# Substitutions in a minibinder against a Bacillaceae DUF2268 protein

The target is a DUF2268 domain-containing protein from Bacillaceae.

Target sequence: MKVSIAHEYHHSVWTEEYFDPEEPVTVLDNLIFEGKAVMFEKLVYPDYSYIPINRSHILTFWEMIEDDLYKADLERSLEIITGAGNLPYLYGYSEGYKMVESYLNKHPNLTPEEWLGISEDVIFEEGDYLSNY

Starting minibinder sequence: RRRRRRLIARLESARGSPGGIAYRLAIRILRQTDDPERIASLLRNIISTFRQELEALKGSPDPEQAREQAEFLEANIEALEEILEEVLA

A model of the two together, with the target as the first chain:
Amino acid sequence: MKVSIAHEYHHSVWTEEYFDPEEPVTVLDNLIFEGKAVMFEKLVYPDYSYIPINRSHILTFWEMIEDDLYKADLERSLEIITGAGNLPYLYGYSEGYKMVESYLNKHPNLTPEEWLGISEDVIFEEGDYLSNY
Amino acid sequence: RRRRRRLIARLESARGSPGGIAYRLAIRILRQTDDPERIASLLRNIISTFRQELEALKGSPDPEQAREQAEFLEANIEALEEILEEVLA
Repeated sequence: MKVSIAHEYHHSVWTEEYFDPEEPVTVLDNLIFEGKAVMFEKLVYPDYSYIPINRSHILTFWEMIEDDLYKADLERSLEIITGAGNLPYLYGYSEGYKMVESYLNKHPNLTPEEWLGISEDVIFEEGDYLSNY
Repeated sequence: RRRRRRLIARLESARGSPGGIAYRLAIRILRQTDDPERIASLLRNIISTFRQELEALKGSPDPEQAREQAEFLEANIEALEEILEEVLA
């Protein structure tokens, strides 16, 4: 438990505090950042379940956000994550979690220390999440 | 700068708290911009979205579930408002 908490804190500070301002953070990056956080929380605090995960892949919602995924747009990221406008409540949290889950299902022996360090593009592309839409 | 890092550290120590997504969203913002006016604008947008969901719950067909979700949203709105005050102080 202490080792897991120390690893989460270390990865969080290193990954986020020292991000390169010349390397833009996209909507997809933000979705997967939040998806990693939710996945890790469920491992450490299994009774913590306030974020609804929608197991359906609903094309009409995906079409609202699909063209935004590679934009460096923090405001749009937060709109998608929280479910602003016509998106469901916390839509982007749910999608980000499922993106990470799709990758981990293909790589079941990874430890949290390992998958927290895997780049967002690798998680999305090698997890083959787009095949659901 | 030191104020922002101290705020981030405080929010990270609380991020495992039950019922709170406010701290995670605030940390996401604080790590991607250091402009207080931009931070405040983004926090206000999230608060507005959560208030709209809170209002939508009044039409829910399941009043017990709606009450629990409303309490969760109210706690997160309050946390975001406290963070907003601190950013603007």

All structures here are models, and every statement about binding is a prediction drawn from them, not a measurement.

1. The first design makes G16D and N45K in the starting binder. G16, in helix 1, has no lasting target contact, and N45, in helix 3, grazes target E75. Predicted binding is essentially unchanged, so the starting sequence remains the working design. K45 forms salt bridges with target E75 and E79, while D16 brushes target M1. The charge pairs may only just repay the cost of shedding water.

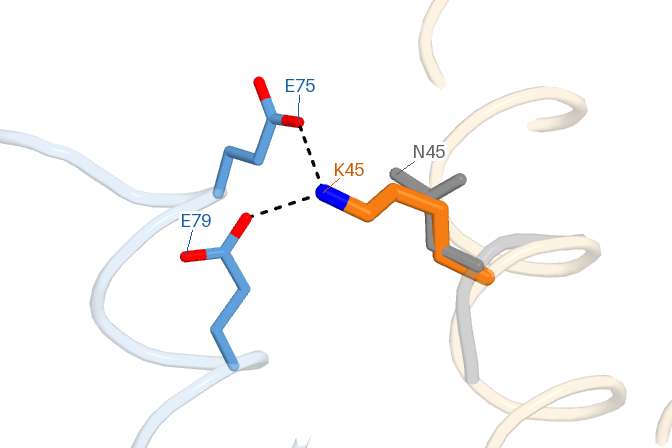
N45K beside target E75 and E79, with the old side chain in gray, the new one in orange and target residues in blue. These views use one predicted model apiece and draw its polar contacts as dashes; the text goes by what most predictions agree on, which may be fewer bonds.

2. Next come R31K, L42K and L73S. Binder R31 lightly touches target E17 and F19, L42 rests against target L74, E75 and L78, and L73 lies on target Y89. Predicted binding is far weaker, and the design is set aside. It cannot be placed reliably on the target, so its contacts are unknown. Trading interface leucines for polar residues probably costs more than the conservative R31K.

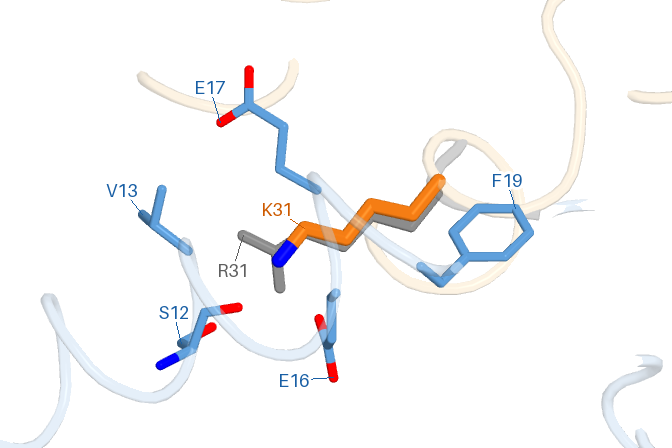
R31K, laid onto the earlier pose, near target S12, V13, E16, E17 and F19.

3. This design combines R5W, G16A and L25K. Of the original residues, only L25 in helix 2 engages the target, at Y93. The set is predicted to impair binding severely and is dropped. No dependable pose emerges. I suspect L25K, which would put a charge beside a largely nonpolar surface, though it is not tested alone.

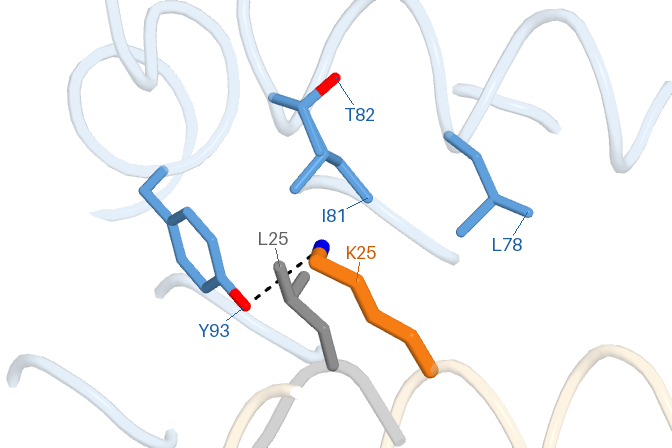
L25K with target L78, I81, T82 and Y93.

4. Q32R, L42A and F72Y all alter contact residues. Binder Q32 hydrogen-bonds to target N30 and lies against V25 and L74; binder L42 covers target L74, E75 and L78; binder F72 meets target Y50. Predicted binding is much weaker, and the working design stands. With no trustworthy pose, the cause is uncertain: arginine may not fit the glutamine's site, and alanine would leave the target's leucines poorly covered.

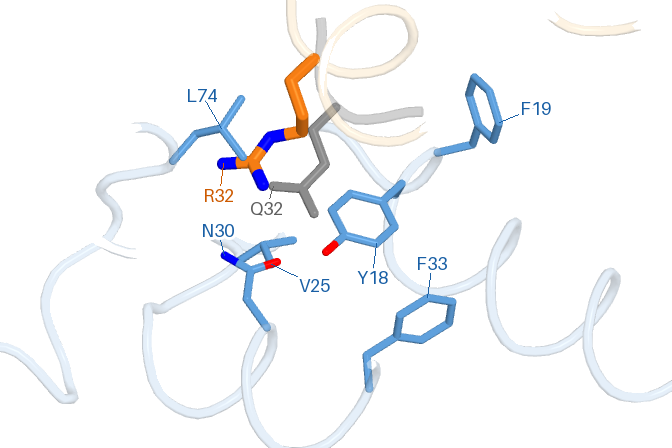
Q32R among target Y18, F19, V25, N30, F33 and L74.

5. The substitutions here are S17V, L25F and F50L. Loop residue S17 skims target Y48, L25 contacts target Y93, and F50 spans target T82, Y89 and L90. Together they are predicted to impair binding greatly, and none is kept. F25 reaches target L78 and I81 as well as Y93, but L50 retains only a glancing contact with target Y89, and binder I21 loses target I51. Losing the broad ring at 50 may outweigh anything gained at 25, or F25 may itself crowd the interface.

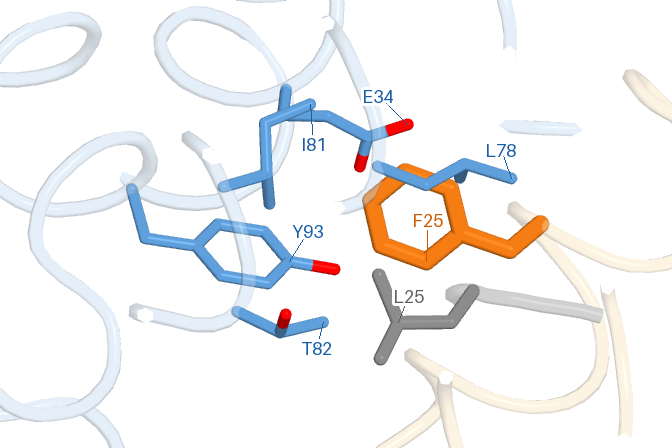
L25F with target E34, L78, I81, T82 and Y93.

6. G16D returns, now with Q69R. G16 makes no steady contact, and Q69, in helix 4, only just reaches target Y89. Predicted binding is stronger, and this becomes the working design. R69 lies against target Y89, while D16 stays off the target. Arginine is the likelier contributor, since its long chain and flat, charged head suit an aromatic ring, and G16D brought no net gain in design 1.

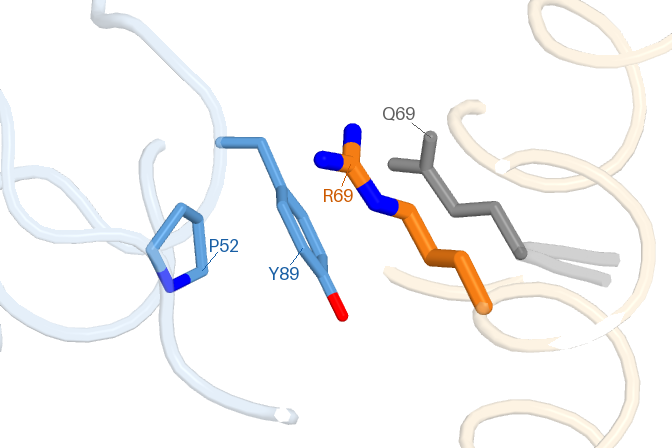
Q69R beside target P52 and Y89.

7. Now I21V, R24N and E53V are introduced. Binder I21 touches target I51 and Y93, R24 forms salt bridges with target E34 and E41 and contacts A37, and binder E53 leans on target Y89. The combination is predicted to impair binding sharply and is discarded. In a shifted pose, N24 has no salt bridges, V21 keeps only target Y93, and V53 still meets target Y89. The lost positive charge opposite the glutamates is a plausible cause.

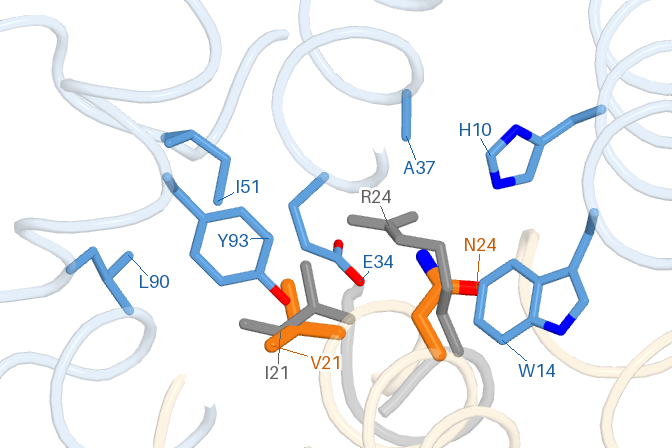
R24N and I21V with target H10, W14, E34, A37, I51, L90 and Y93.

8. This design pairs T33I with L73Q. T33, in a loop, grazes target L74, and L73 sits against target Y89. Predicted binding is weaker, so neither is retained. I33 settles onto target L74 and Q73 hydrogen-bonds to target Y89, but the binder moves: Q32 loses target V25 and its hydrogen bond to N30, and binder L42 loses target L74. The local gains seem not to cover those losses.

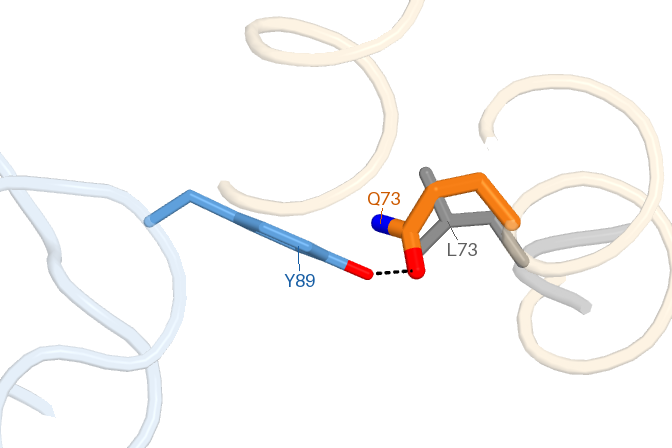
L73Q beside target Y89.

9. R15N and L25I follow. R15 hydrogen-bonds to target H7 and H10, while L25, in the working design, only skims target L78, I81, T82 and Y93. Predicted binding holds about level, and the working design stays. N15 gives up the hydrogen bonds and I25 remains loosely engaged. Binder P18 gains target Y48 as binder I27 loses target W14. The R15 bonds appear dispensable, and position 25 seems to accept another aliphatic residue.

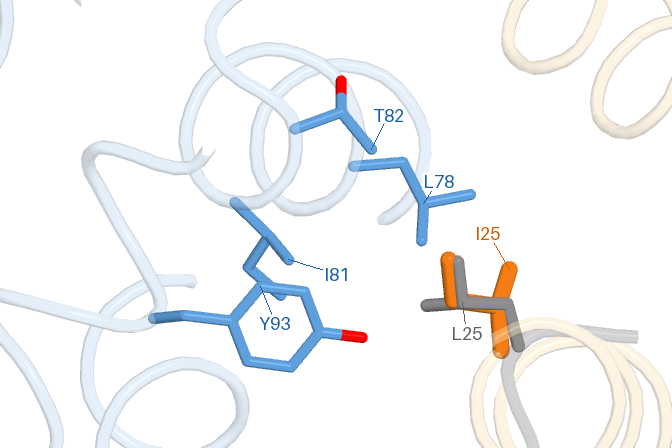
L25I with target L78, I81, T82 and Y93.

10. The next design carries R28M, P36A and E53H. R28 contacts target F33 and forms a salt bridge with target E34, P36 has no target partner, and E53 rests on target Y89. These substitutions are predicted to improve binding, and all three enter the working design. As the pose adjusts, M28 nestles among target N30, E34, L74 and I81. H53 keeps the Y89 contact and hydrogen-bonds to the target backbone at T82 and G83. Binder I27 and I46 lose target W14 and T82, respectively. Better nonpolar packing at 28, the backbone bonds at 53, or both could explain the gain.

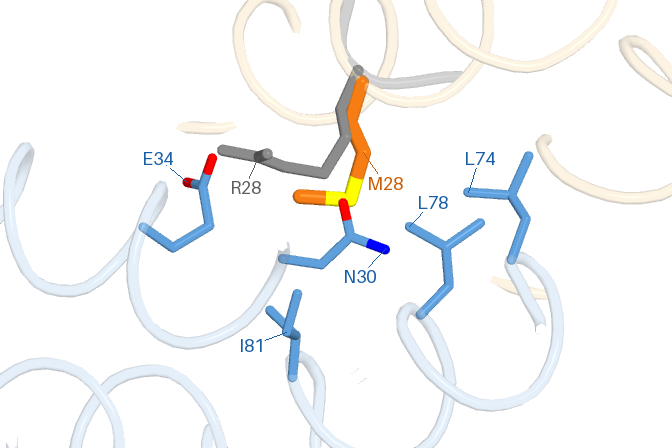
R28M, with the old binder laid onto the new pose, among target N30, E34, L74, L78 and I81.

11. G19A and I21M are tried together. G19 is a loop residue without a stable contact, whereas I21 sits against target I51, L90 and Y93. There is little change in predicted binding, and neither is adopted. The pose shifts, and M21 holds target L90 and Y93 but not I51. A flexible hydrophobic chain appears to be an adequate substitute here.

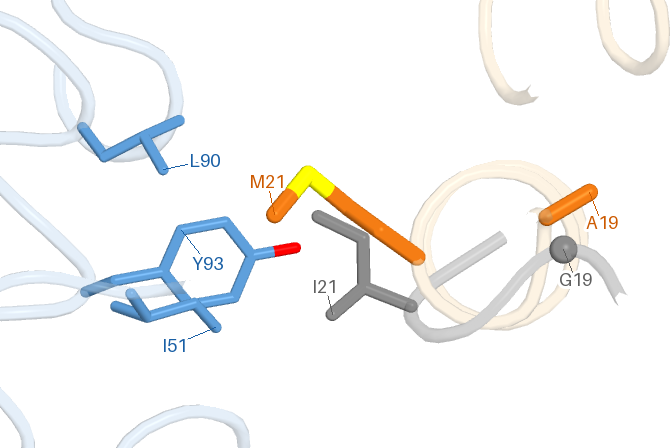
I21M and G19A with target I51, L90 and Y93.

12. This design combines E37A with N45K. Binder E37 has no regular partner, and N45 brushes target E75. Predicted binding stays about the same, leaving the working design in place. In a shifted pose, K45 again forms salt bridges with target E75 and E79. As in design 1, attractive-looking charge pairs bring no evident benefit, perhaps because water competes well for these glutamates.

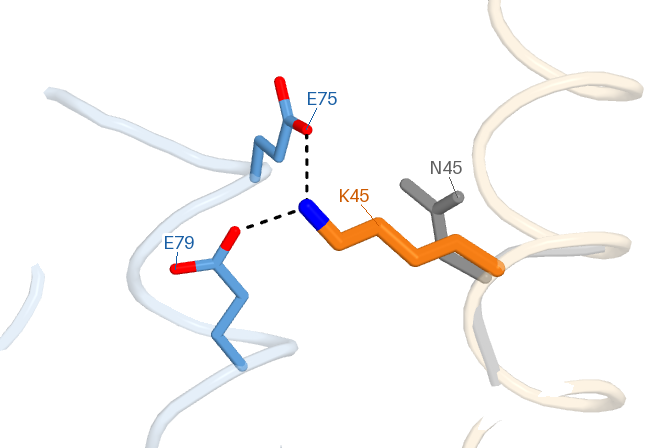
N45K, with the old binder laid onto the new pose, beside target E75 and E79.

13. I21M is now paired with R38E. I21 contacts target I51, L90 and Y93, and R38 lies at the fringe of target L74 and E75. The pair is predicted to leave binding much as it is, and is not carried forward. Although the binder shifts, M21 keeps the isoleucine's partners, while E38 makes no lasting contact. Position 38 is probably too peripheral for its charge to matter much.

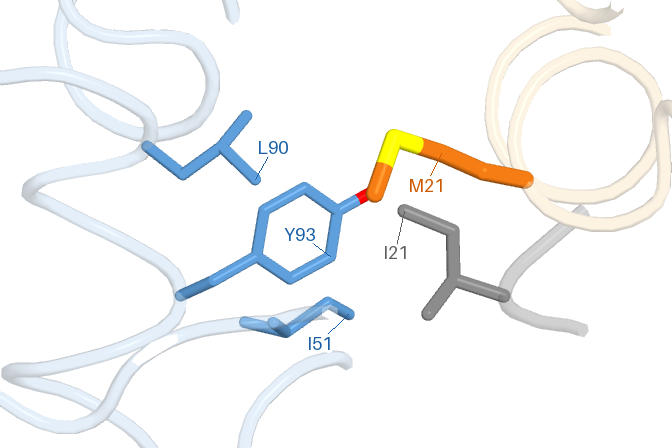
I21M against target I51, L90 and Y93.

14. Here the substitutions are L42F and R69H. L42 covers target L74, E75 and L78, and R69 lies along target Y89. Predicted binding is weaker, and both are dropped. F42 keeps the same neighbors and binder I46 regains target T82, but H69 scarcely reaches Y89. That fits the value of arginine's reach suggested by design 6, though the bulk of F42 could also contribute.

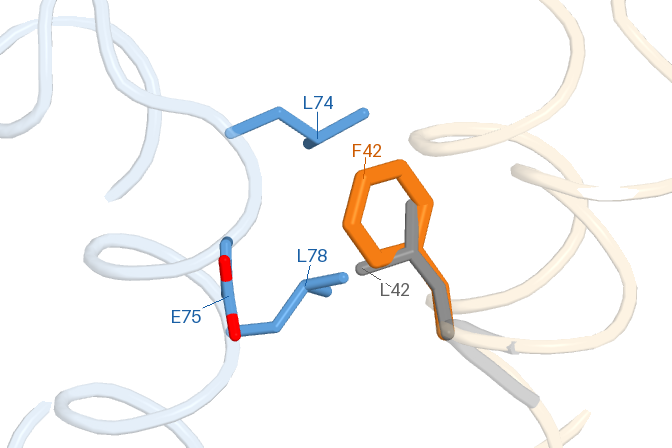
L42F, with the old binder laid onto the new pose, against target L74, E75 and L78.

15. I21F comes with L30K and A36L. I21 occupies the target's I51, L90 and Y93 patch; binder L30 and A36 have no steady contacts. Predicted binding is about equal, so the working design is kept. In the altered pose, F21 meets target E34, I81, L90 and Y93, K30 reaches target V13 and W14, and binder R3 forms a salt bridge with target D20. Meanwhile, binder M28 loses target E34 and binder F72 loses target Y50, so gains and losses may cancel.

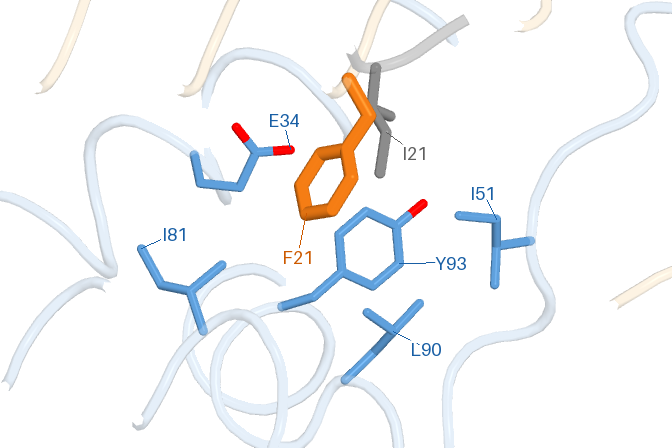
I21F with target E34, I51, I81, L90 and Y93.

16. This design makes M28R, H53G and R69Q. M28 sits among target N30, E34, L74 and I81, H53 bonds to the target backbone at T82 and G83, and both H53 and R69 contact target Y89. Predicted binding is far weaker, and the set is rejected. R28 forms salt bridges with target E17 and E34 and a hydrogen bond to N30, and Q69 hydrogen-bonds to target Y89. However, G53 loses touch with the target, and the shifted pose takes binder Q32 off target V25 and N30. The new polar contacts apparently cannot replace the lost packing and hydrogen bonds, and glycine may also loosen helix 3.

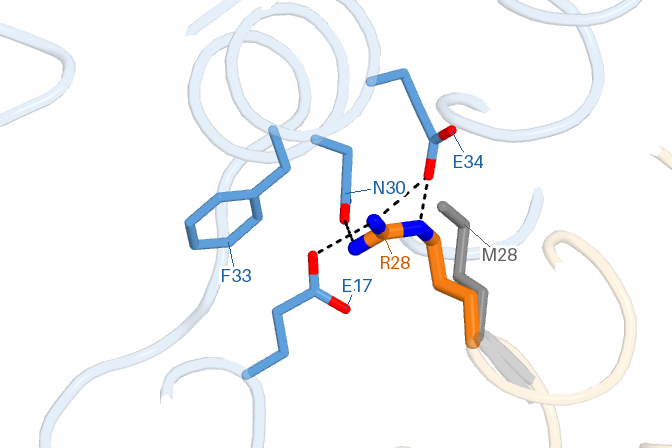
M28R, with the old binder laid onto the new pose, near target E17, N30, F33 and E34.

17. Next are R4L, I21V and N45M. R4 has no consistent contact, I21 meets target I51, L90 and Y93, and N45 grazes target E75. Predicted binding hardly moves, and none is taken up. V21 keeps only target Y93, while M45 spreads over target E75, L78 and E79, possibly compensating. Valine's acceptance here suggests that I21V was not the main problem in design 7.

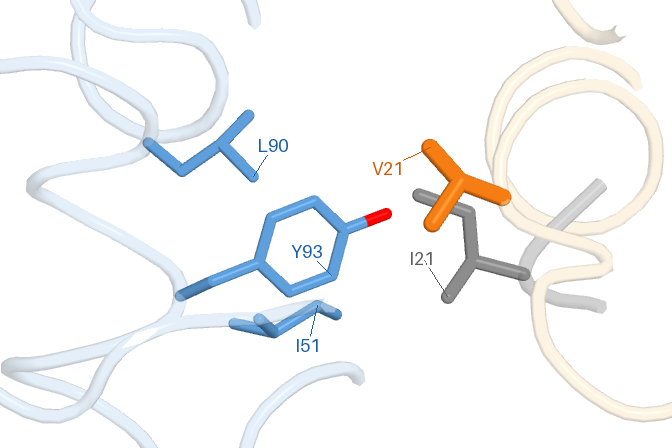
I21V with target I51, L90 and Y93.

18. R3H, D16H and L73Y are made together. Binder R3 and D16 lack stable contacts, and L73 rests on target Y89. They are predicted to impair binding, so the working design is unchanged. Y73 stays on target Y89 and H16 brushes target Y45. The pose shifts, adding packing for binder L25, M28 and I46 but breaking the salt bridge from binder R24 to target E34. That loss may matter, although the contacts do not show which substitution causes it.

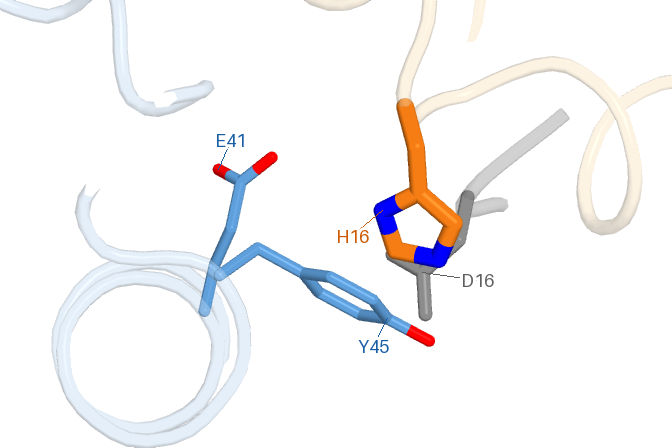
D16H near target E41 and Y45.

The best design overall is design 10, which carries G16D, R28M, P36A, E53H and Q69R. Its predicted binding is stronger than that of the starting binder, and its interface is modeled with confidence.

Final sequence: RRRRRRLIARLESARDSPGGIAYRLAIMILRQTDDAERIASLLRNIISTFRQHLEALKGSPDPEQARERAEFLEANIEALEEILEEVLA

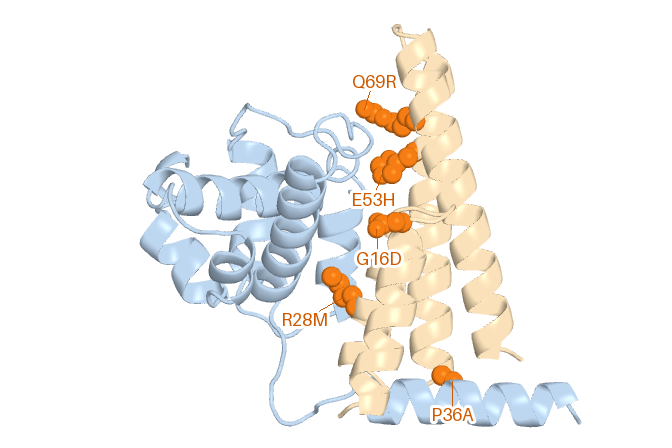
The final complex, with the target in pale blue, the binder in pale orange and the side chains that differ from the start as orange spheres.

The predictions favor a binder that covers the target's nonpolar surface and secures it with well-placed polar contacts. On helix 2, position 21 suits a hydrophobic residue facing target I51, L90 and Y93, with some latitude in size, and position 25 appears to suit leucine or isoleucine. Methionine at 28, reaching target L74 and I81, belongs to the favored combination. R24 paired with target E34 and Q32 bonded to target N30 both look worth preserving.

On helix 3, the favored arrangement has L42 and I46 joining I29 of helix 2 around target L78, with T49 and an aromatic F50 against target T82. Histidine at 53 offers hydrogen bonds to the target backbone at T82 and G83. It also joins R69 and L73 of helix 4 around target Y89, while binder F72 meets target Y50.

The predictions disfavor designs that put lysine at 25 or 42, shrink the side chains at 24, 42, 50 or 69, place glycine at 53, or replace L73 with a polar or larger residue. Phenylalanine at 25 or 42 also appears only in designs with weaker predicted binding. All of these come in combination with other substitutions, so their individual costs are inferred. Extra salt bridges from position 45 bring no predicted gain, and new contacts elsewhere seem to be worth little when they displace R24 or Q32 from their partners.